# Minibinder variants against the PID domain of human Disabled homolog 1

Target, the Disabled homolog 1 PID domain: KGEGVRYKAKLIGIDEVSAARGDKLCQDSMMKLKGVVAGARSKGEHKQKIFLTISFGGIKIFDEKTGALQHHHAVHEISYIAKDITDHRAFGYVCGKEGNHRFVAIKTAQAAEPVILDLRDLFQLIYELKQREELEKKAQKDKQCEQAVYQTIL

Starting binder, 69 residues: PPYARRNGGILTIDVKLMMAEMLERLLAELRKEIAAGNERAARRIREALIEIAEFFGLKEILEAARRLQ

Folding the sequences together gives this model.
Amino acid sequence: KGEGVRYKAKLIGIDEVSAARGDKLCQDSMMKLKGVVAGARSKGEHKQKIFLTISFGGIKIFDEKTGALQHHHAVHEISYIAKDITDHRAFGYVCGKEGNHRFVAIKTAQAAEPVILDLRDLFQLIYELKQREELEKKAQKDKQCEQAVYQTIL
Amino acid sequence: PPYARRNGGILTIDVKLMMAEMLERLLAELRKEIAAGNERAARRIREALIEIAEFFGLKEILEAARRLQ
Repeated sequence: KGEGVRYKAKLIGIDEVSAARGDKLCQDSMMKLKGVVAGARSKGEHKQKIFLTISFGGIKIFDEKTGALQHHHAVHEISYIAKDITDHRAFGYVCGKEGNHRFVAIKTAQAAEPVILDLRDLFQLIYELKQREELEKKAQKDKQCEQAVYQTIL
Repeated sequence: PPYARRNGGILTIDVKLMMAEMLERLLAELRKEIAAGNERAARRIREALIEIAEFFGLKEILEAARRLQ
């Protein structure tokens, strides 16, 4: 199965952001969301327990208790990934389209850096597979065209 | 690599830049085939490059591929 690795985590939050990339943008959004979580915790509320998967379909976030898919961000929607400067177990990613970017902040069960590296490796693999697929597709089309011309002449 | 930086020991990944840098190799191959006059190979590479750039949402490279002659 190559359905990807499951990571236990908690959702810190999702924030609207003004751009697709930037260290300061991500860190500011992370601190904003952690502030909201801190306020909620003082009132007895807790972060949503989730698990996330990383695969060719991008990032999927499921509710841990019910298993229900909560969020799905495809490969092309993901533009920037950043670890929280202040927290070895927090990272986030920017997703969406021009004019509608969001920062999704995640508290990981273990260190966040391996999750970020897994995402990097996945994007590299997806590129390599996509490139191979597209070049093979065009080579096959050229071969079919040559065969059609040959048969017409005969 | 410019797309993957450690800033004070903190890892960040610029996904679009990473994809663009990987696609540079294919763009270089397109330029070679154009310069060599290999019209069929150049067309094949250009079409693949356009599809890849569209898949990853790489607008600037997509525009460059369409203009390159």

The site combines a strand edge with a long helix. The binder's second strand and the start of its first helix form backbone hydrogen bonds with target Ser79, Ile81 and Lys83. Its two helices cover the target helix around Phe123 and Tyr127 and extend toward a charged stretch ending at target Glu146.

All structures and binding effects here are computed predictions, not experimental findings. Each candidate is made from, and compared with, the baseline: the best design so far.

## Candidate 1

Changing arginine 5 to tyrosine and alanine 48 to tryptophan makes the modelled interaction far weaker. In the baseline, Arg5 forms a salt bridge with target Asp23, and Ala48 sits against target Glu134 and Leu135. The candidate cannot be placed reliably, so lost charge pairing and crowding are only possible explanations.

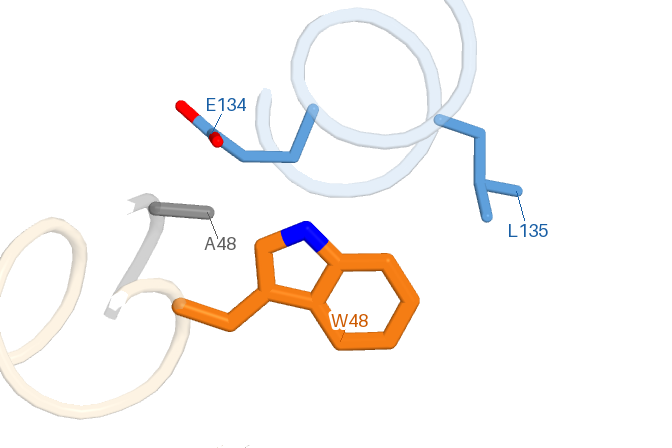
Alanine 48 to tryptophan beside target Glu134 and Leu135, with the old side chain gray, the new one orange and target residues blue. Dashes in these pictures mark polar contacts in a single prediction; a bond that most other predictions lack is treated as absent in the text.

## Candidate 2

With phenylalanine 56 to tyrosine, the modelled interaction gets weaker. This second-helix ring keeps target Tyr127 and Lys130 but trades Val75 and Ile126 for His76. The added hydroxyl probably suits that nonpolar patch poorly.

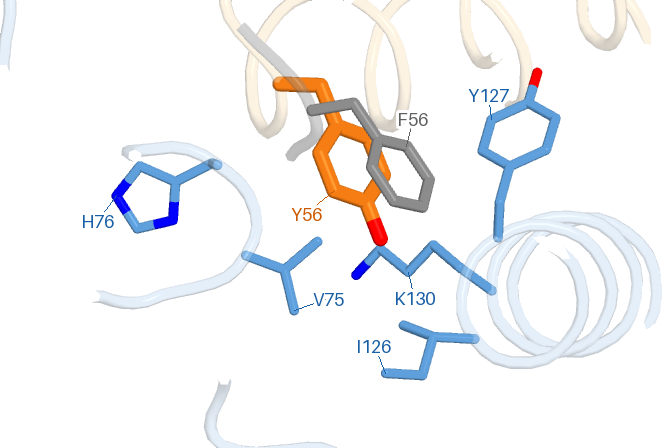
Phenylalanine 56 to tyrosine among target Val75, His76, Ile126, Tyr127 and Lys130.

## Candidate 3

Lysine 16 to tyrosine and leucine 17 to tyrosine together weaken the modelled interaction greatly. Early in the first helix, Tyr17 gains packing against target Arg21, but Tyr16 loses lysine's hydrogen bond to the target His76 backbone and only grazes the surface. That loss may contribute, though neither replacement is tested alone.

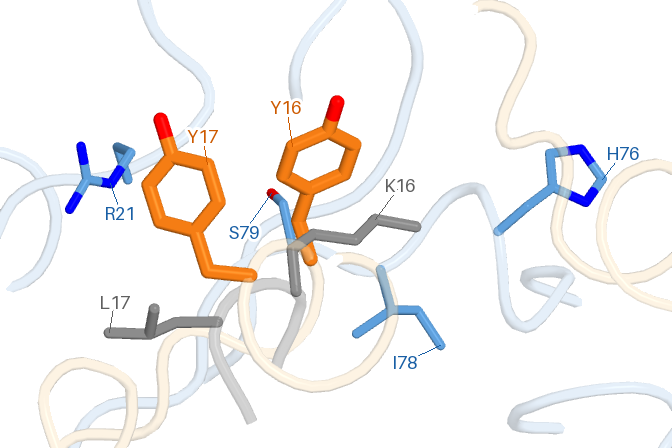
Lysine 16 and leucine 17, each to tyrosine, near target Arg21, His76, Ile78 and Ser79.

## Candidate 4

This candidate combines methionine 19 to tryptophan with phenylalanine 56 to tyrosine, and the modelled interaction gets far weaker. Both original residues touch target Tyr127, and Met19 also meets target Phe123. No dependable pose emerges. Since Tyr56 alone costs less, bulky Trp19 probably adds to the damage.

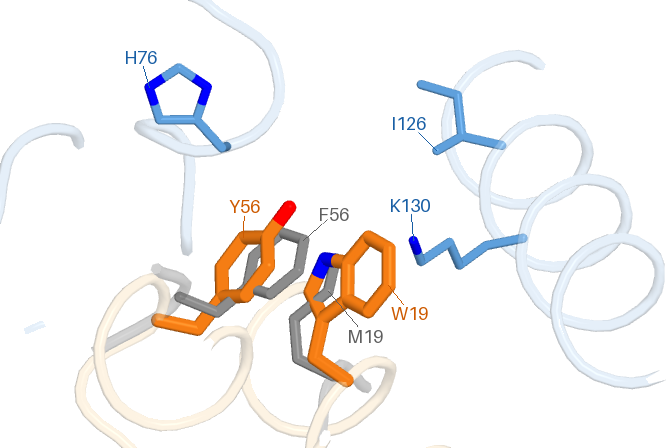
Phenylalanine 56 to tyrosine and methionine 19 to tryptophan, with the old binder overlaid on the new pose near target His76, Ile126 and Lys130.

## Candidate 5

Leucine 11 to glutamate weakens the modelled interaction. This strand residue keeps its backbone hydrogen bond to target Lys83, but leaves target Ile116 and Leu117 and lies near Glu113. Exchanging hydrophobic packing for repulsion between acids is the likely cost.

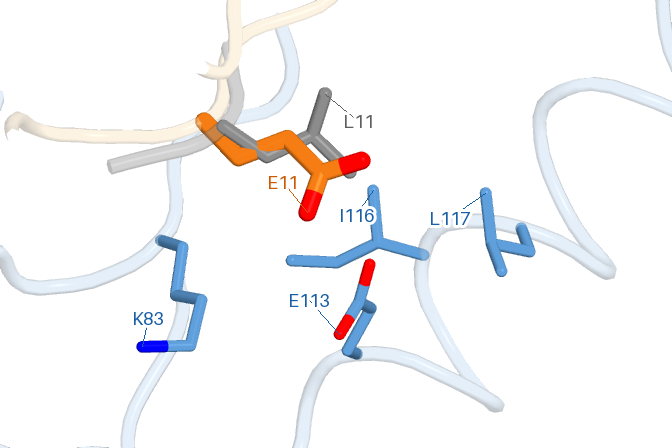
Leucine 11 to glutamate beside target Lys83, Glu113, Ile116 and Leu117.

## Candidate 6

After leucine 17 to aspartate and leucine 26 to isoleucine, the modelled interaction is about the same. Asp17 makes a salt bridge with target Arg21, which leucine hardly reached, and Ile26 retains target Gln131. Binder Arg5 loses its bridge to target Asp23, perhaps offsetting the gain. The starting design remains the baseline.

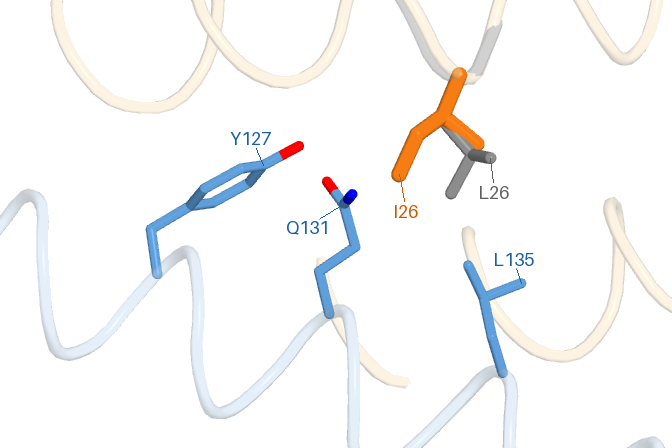
Leucine 26 to isoleucine near target Tyr127, Gln131 and Leu135.

## Candidate 7

Isoleucine 10 to histidine makes the modelled interaction slightly stronger. This second-strand position keeps target Ile85 and gives up Lys83, while binder Met18 gains target Arg120. A polar ring may suit the charged surroundings, although the contacts offer no clear explanation. His10 joins the baseline.

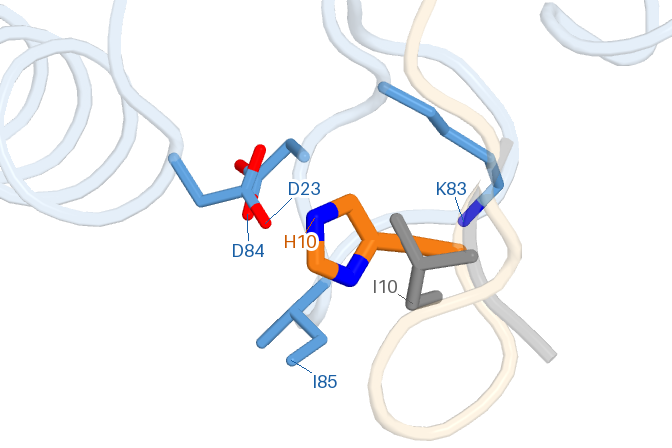
Isoleucine 10 to histidine near target Asp23, Lys83, Asp84 and Ile85.

## Candidate 8

Changing lysine 16 to arginine leaves the modelled interaction essentially unchanged. Arginine keeps the positive charge and the contact with target Ser79 but loses the hydrogen bond to target His76, suggesting that this bond alone is dispensable. The baseline keeps lysine.

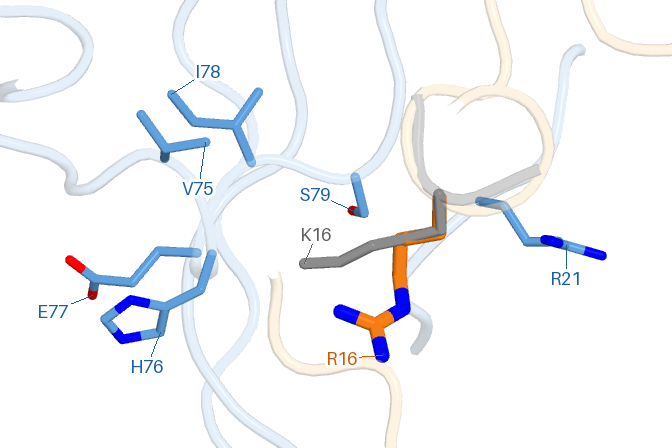
Lysine 16 to arginine near target His76, Glu77 and Ser79.

## Candidate 9

With valine 15 to leucine and arginine 44 to glutamate, the modelled interaction gets slightly weaker. Leu15 retains target Ser79, Ile81 and Phe123 but loses Ile78. Glu44 still touches target Lys138, yet brings negative charge close to target Asp142. Either effect could account for the decline.

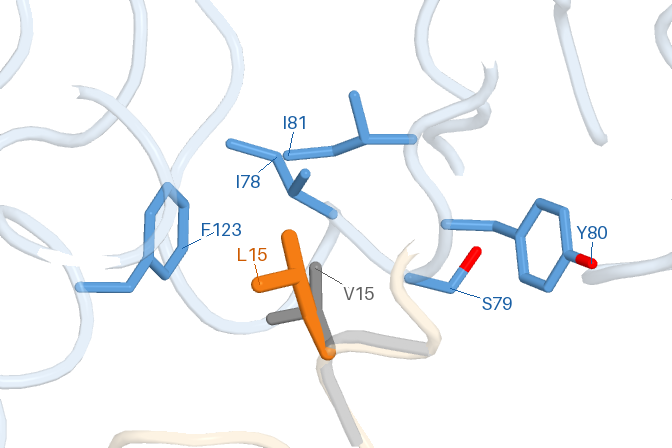
Valine 15 to leucine among target Ile78, Ser79, Ile81 and Phe123.

## Candidate 10

Threonine 12 to tyrosine, paired with phenylalanine 55 to histidine, gives a far weaker modelled interaction. Tyr12 lies against target Tyr80 and Ala82, as threonine did. His55 keeps target Lys130 but loses the target's Phe56, Val75 and Ile126. Reduced hydrophobic cover is a plausible cause, though the larger Tyr12 could also disturb the fit.

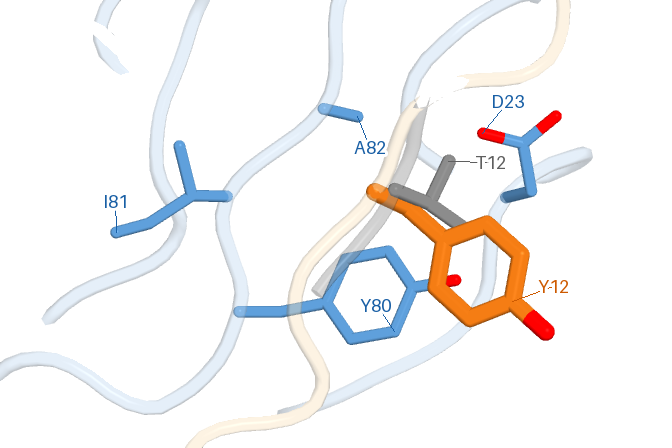
Threonine 12 to tyrosine beside target Asp23, Tyr80, Ile81 and Ala82.

## Candidate 11

Alanine 4 to methionine and glutamate 47 to aspartate strengthen the modelled interaction slightly. In the first strand, Met4 brushes target Leu117 and Arg120, where alanine had no steady contact. Asp47 keeps target Lys138. Binder Gly9 and Phe55 gain backbone hydrogen bonds to target Lys83 and His76, respectively, so the benefit may be indirect. Both replacements are carried forward.

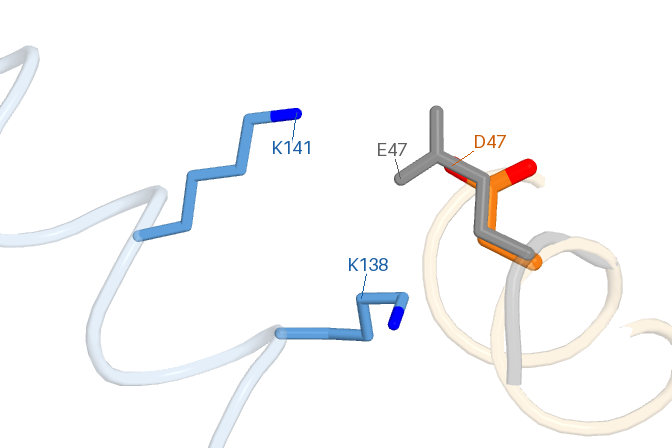
Glutamate 47 to aspartate near target Lys138 and Lys141.

## Candidate 12

With leucine 23 to alanine and isoleucine 52 to threonine, the modelled interaction gets stronger. Leu23 rested on target Tyr127, which alanine only skims. Thr52 keeps target Tyr127 and Gln131 but releases Glu134. Smaller side chains might let the two binder helices settle more comfortably, but the contacts themselves do not explain the gain. Both replacements enter the baseline.

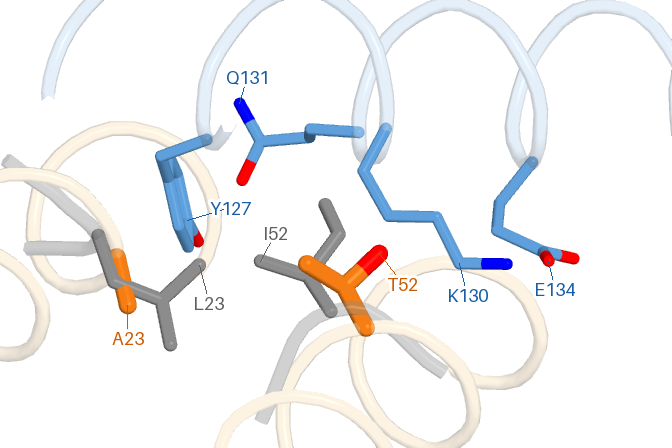
Isoleucine 52 to threonine and leucine 23 to alanine around target Tyr127, Lys130, Gln131 and Glu134.

## Candidate 13

Alanine 48 to isoleucine yields a slightly weaker modelled interaction. Isoleucine adds target Lys138 to the existing Glu134 and Leu135 contacts. However, binder Leu26 loses target Leu135, and binder Arg44 loses target Lys138 and Ala139. The branched side chain appears to displace its neighbors.

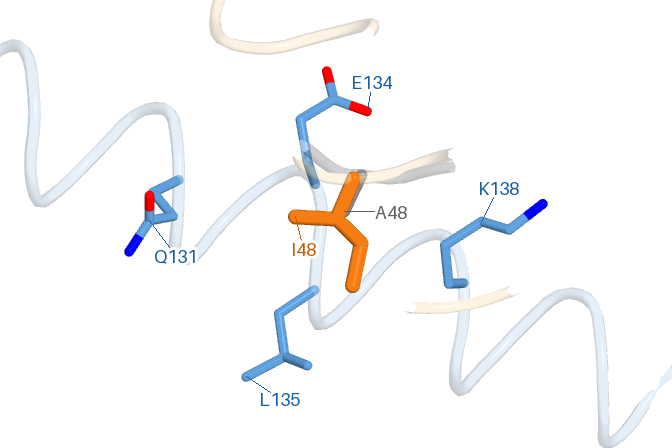
Alanine 48 to isoleucine against target Gln131, Glu134, Leu135 and Lys138.

## Candidate 14

Methionine 22 to leucine and arginine 40 to histidine make little difference to the modelled interaction. Leu22 retains target Gln124 and Tyr127 but not Glu128. Binder position 40 exchanges a salt bridge with target Glu146 for a hydrogen bond to Asp142, which may compensate. Neither replacement is kept.

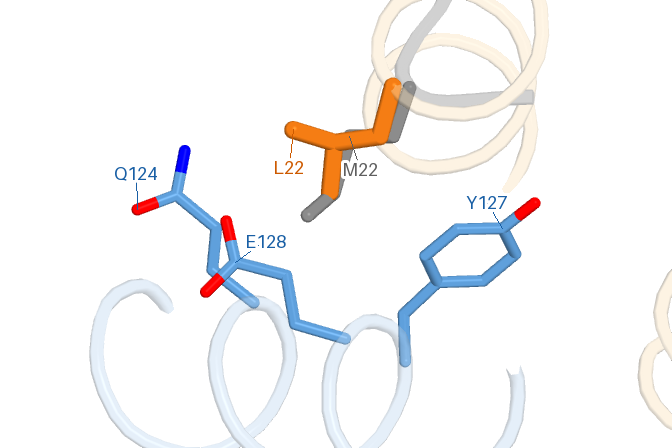
Methionine 22 to leucine beside target Gln124, Tyr127 and Glu128.

## Candidate 15

On changing tyrosine 3 to tryptophan, the modelled interaction holds roughly steady. Either ring in this loop rests against target Arg120. Only tyrosine hydrogen-bonds to target Gln124, so that bond seems to matter little. The baseline is unchanged.

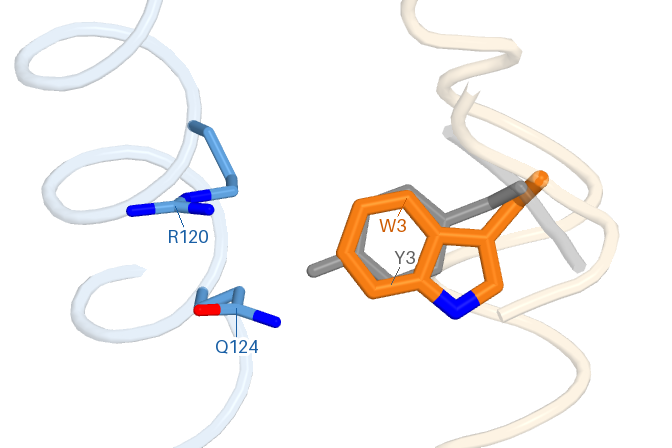
Tyrosine 3 to tryptophan near target Arg120 and Gln124.

## Candidate 16

Valine 15 to phenylalanine with methionine 22 to leucine leaves the modelled interaction about level. Phe15 keeps valine's partners and adds target Tyr80 and Leu119, while Leu22 again loses target Glu128. Losses elsewhere, including binder Arg5's salt bridge, may cancel the extra packing. Neither replacement is retained.

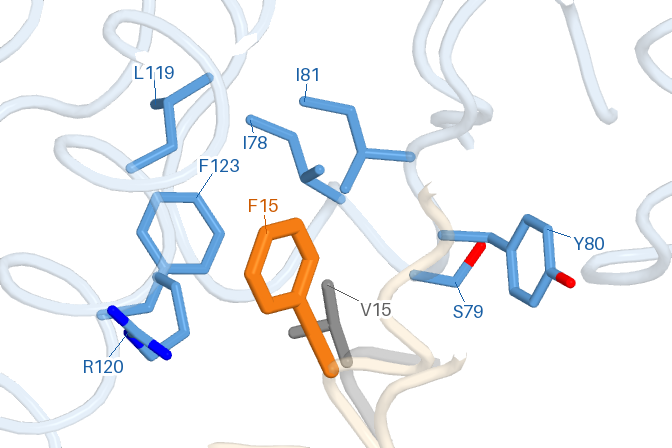
Valine 15 to phenylalanine among target Ile78, Tyr80, Ile81, Leu119 and Phe123.

## Candidate 17

Leucine 11 to phenylalanine produces no appreciable change in the modelled interaction. The ring preserves the backbone hydrogen bond and contacts with target Lys83, Glu113 and Ile116, adding Leu117. Set beside the glutamate result, this suggests that hydrophobic character matters more here than exact shape. Leucine stays.

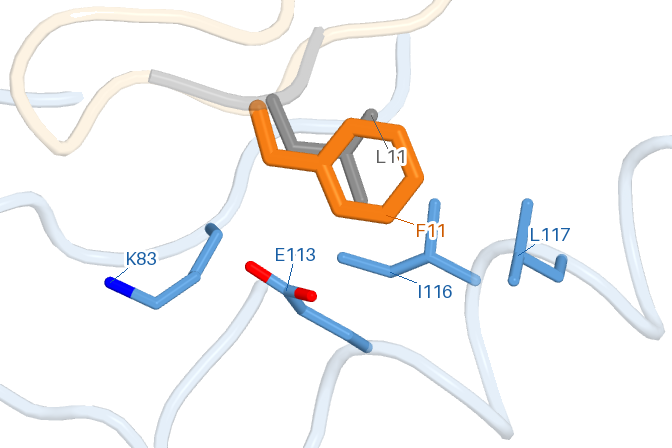
Leucine 11 to phenylalanine beside target Lys83, Glu113, Ile116 and Leu117.

## The resulting design

Candidate 12 is the best overall, with a modelled interaction far stronger than the starting design's. It carries the replacements Met4, His10, Ala23, Asp47 and Thr52. In its confidently predicted interface, His10 also hydrogen-bonds to target Asp23.

Final sequence: PPYMRRNGGHLTIDVKLMMAEMAERLLAELRKEIAAGNERAARRIRDALIETAEFFGLKEILEAARRLQ

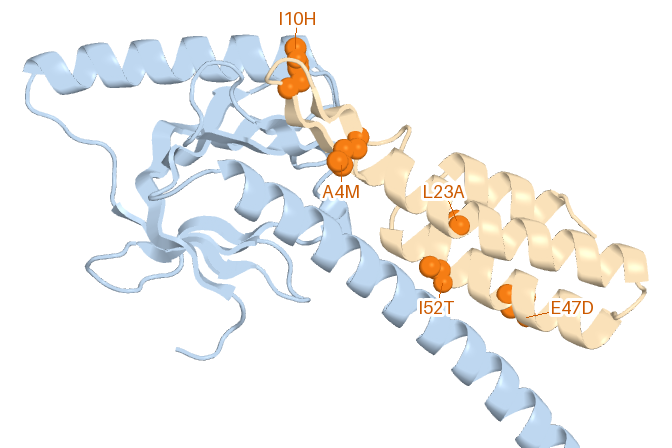
The final complex, with the target pale blue, the binder pale orange and side chains that differ from the start as orange spheres.

## What this target wants from a binder

The predictions favor backbone pairing from binder positions 11, 13 and 15 to the target strand, supported by nonpolar side chains. Leucine or phenylalanine suits position 11, and valine suffices at 15. Binder Met18, Met19 and Met22 cover the region around target Phe123 and Tyr127. Phenylalanine is favored at binder position 56 and, less certainly, at 55.

Against the target helix, the predictions favor small binder residues: alanine at 48, and Ala23 with Thr52, tested only as a pair. At the polar rim, histidine is slightly preferred at 10, and lysine or arginine serves at 16. Binder arginines pair with target acids, though some of these salt bridges appear expendable.

The predictions argue against an acid at binder position 11, a ring hydroxyl at 56 and added bulk at 48. Tryptophan at 19, glutamate at 44 and tyrosine at 5, 12, 16 or 17 also warrant caution, although each appears only alongside another replacement.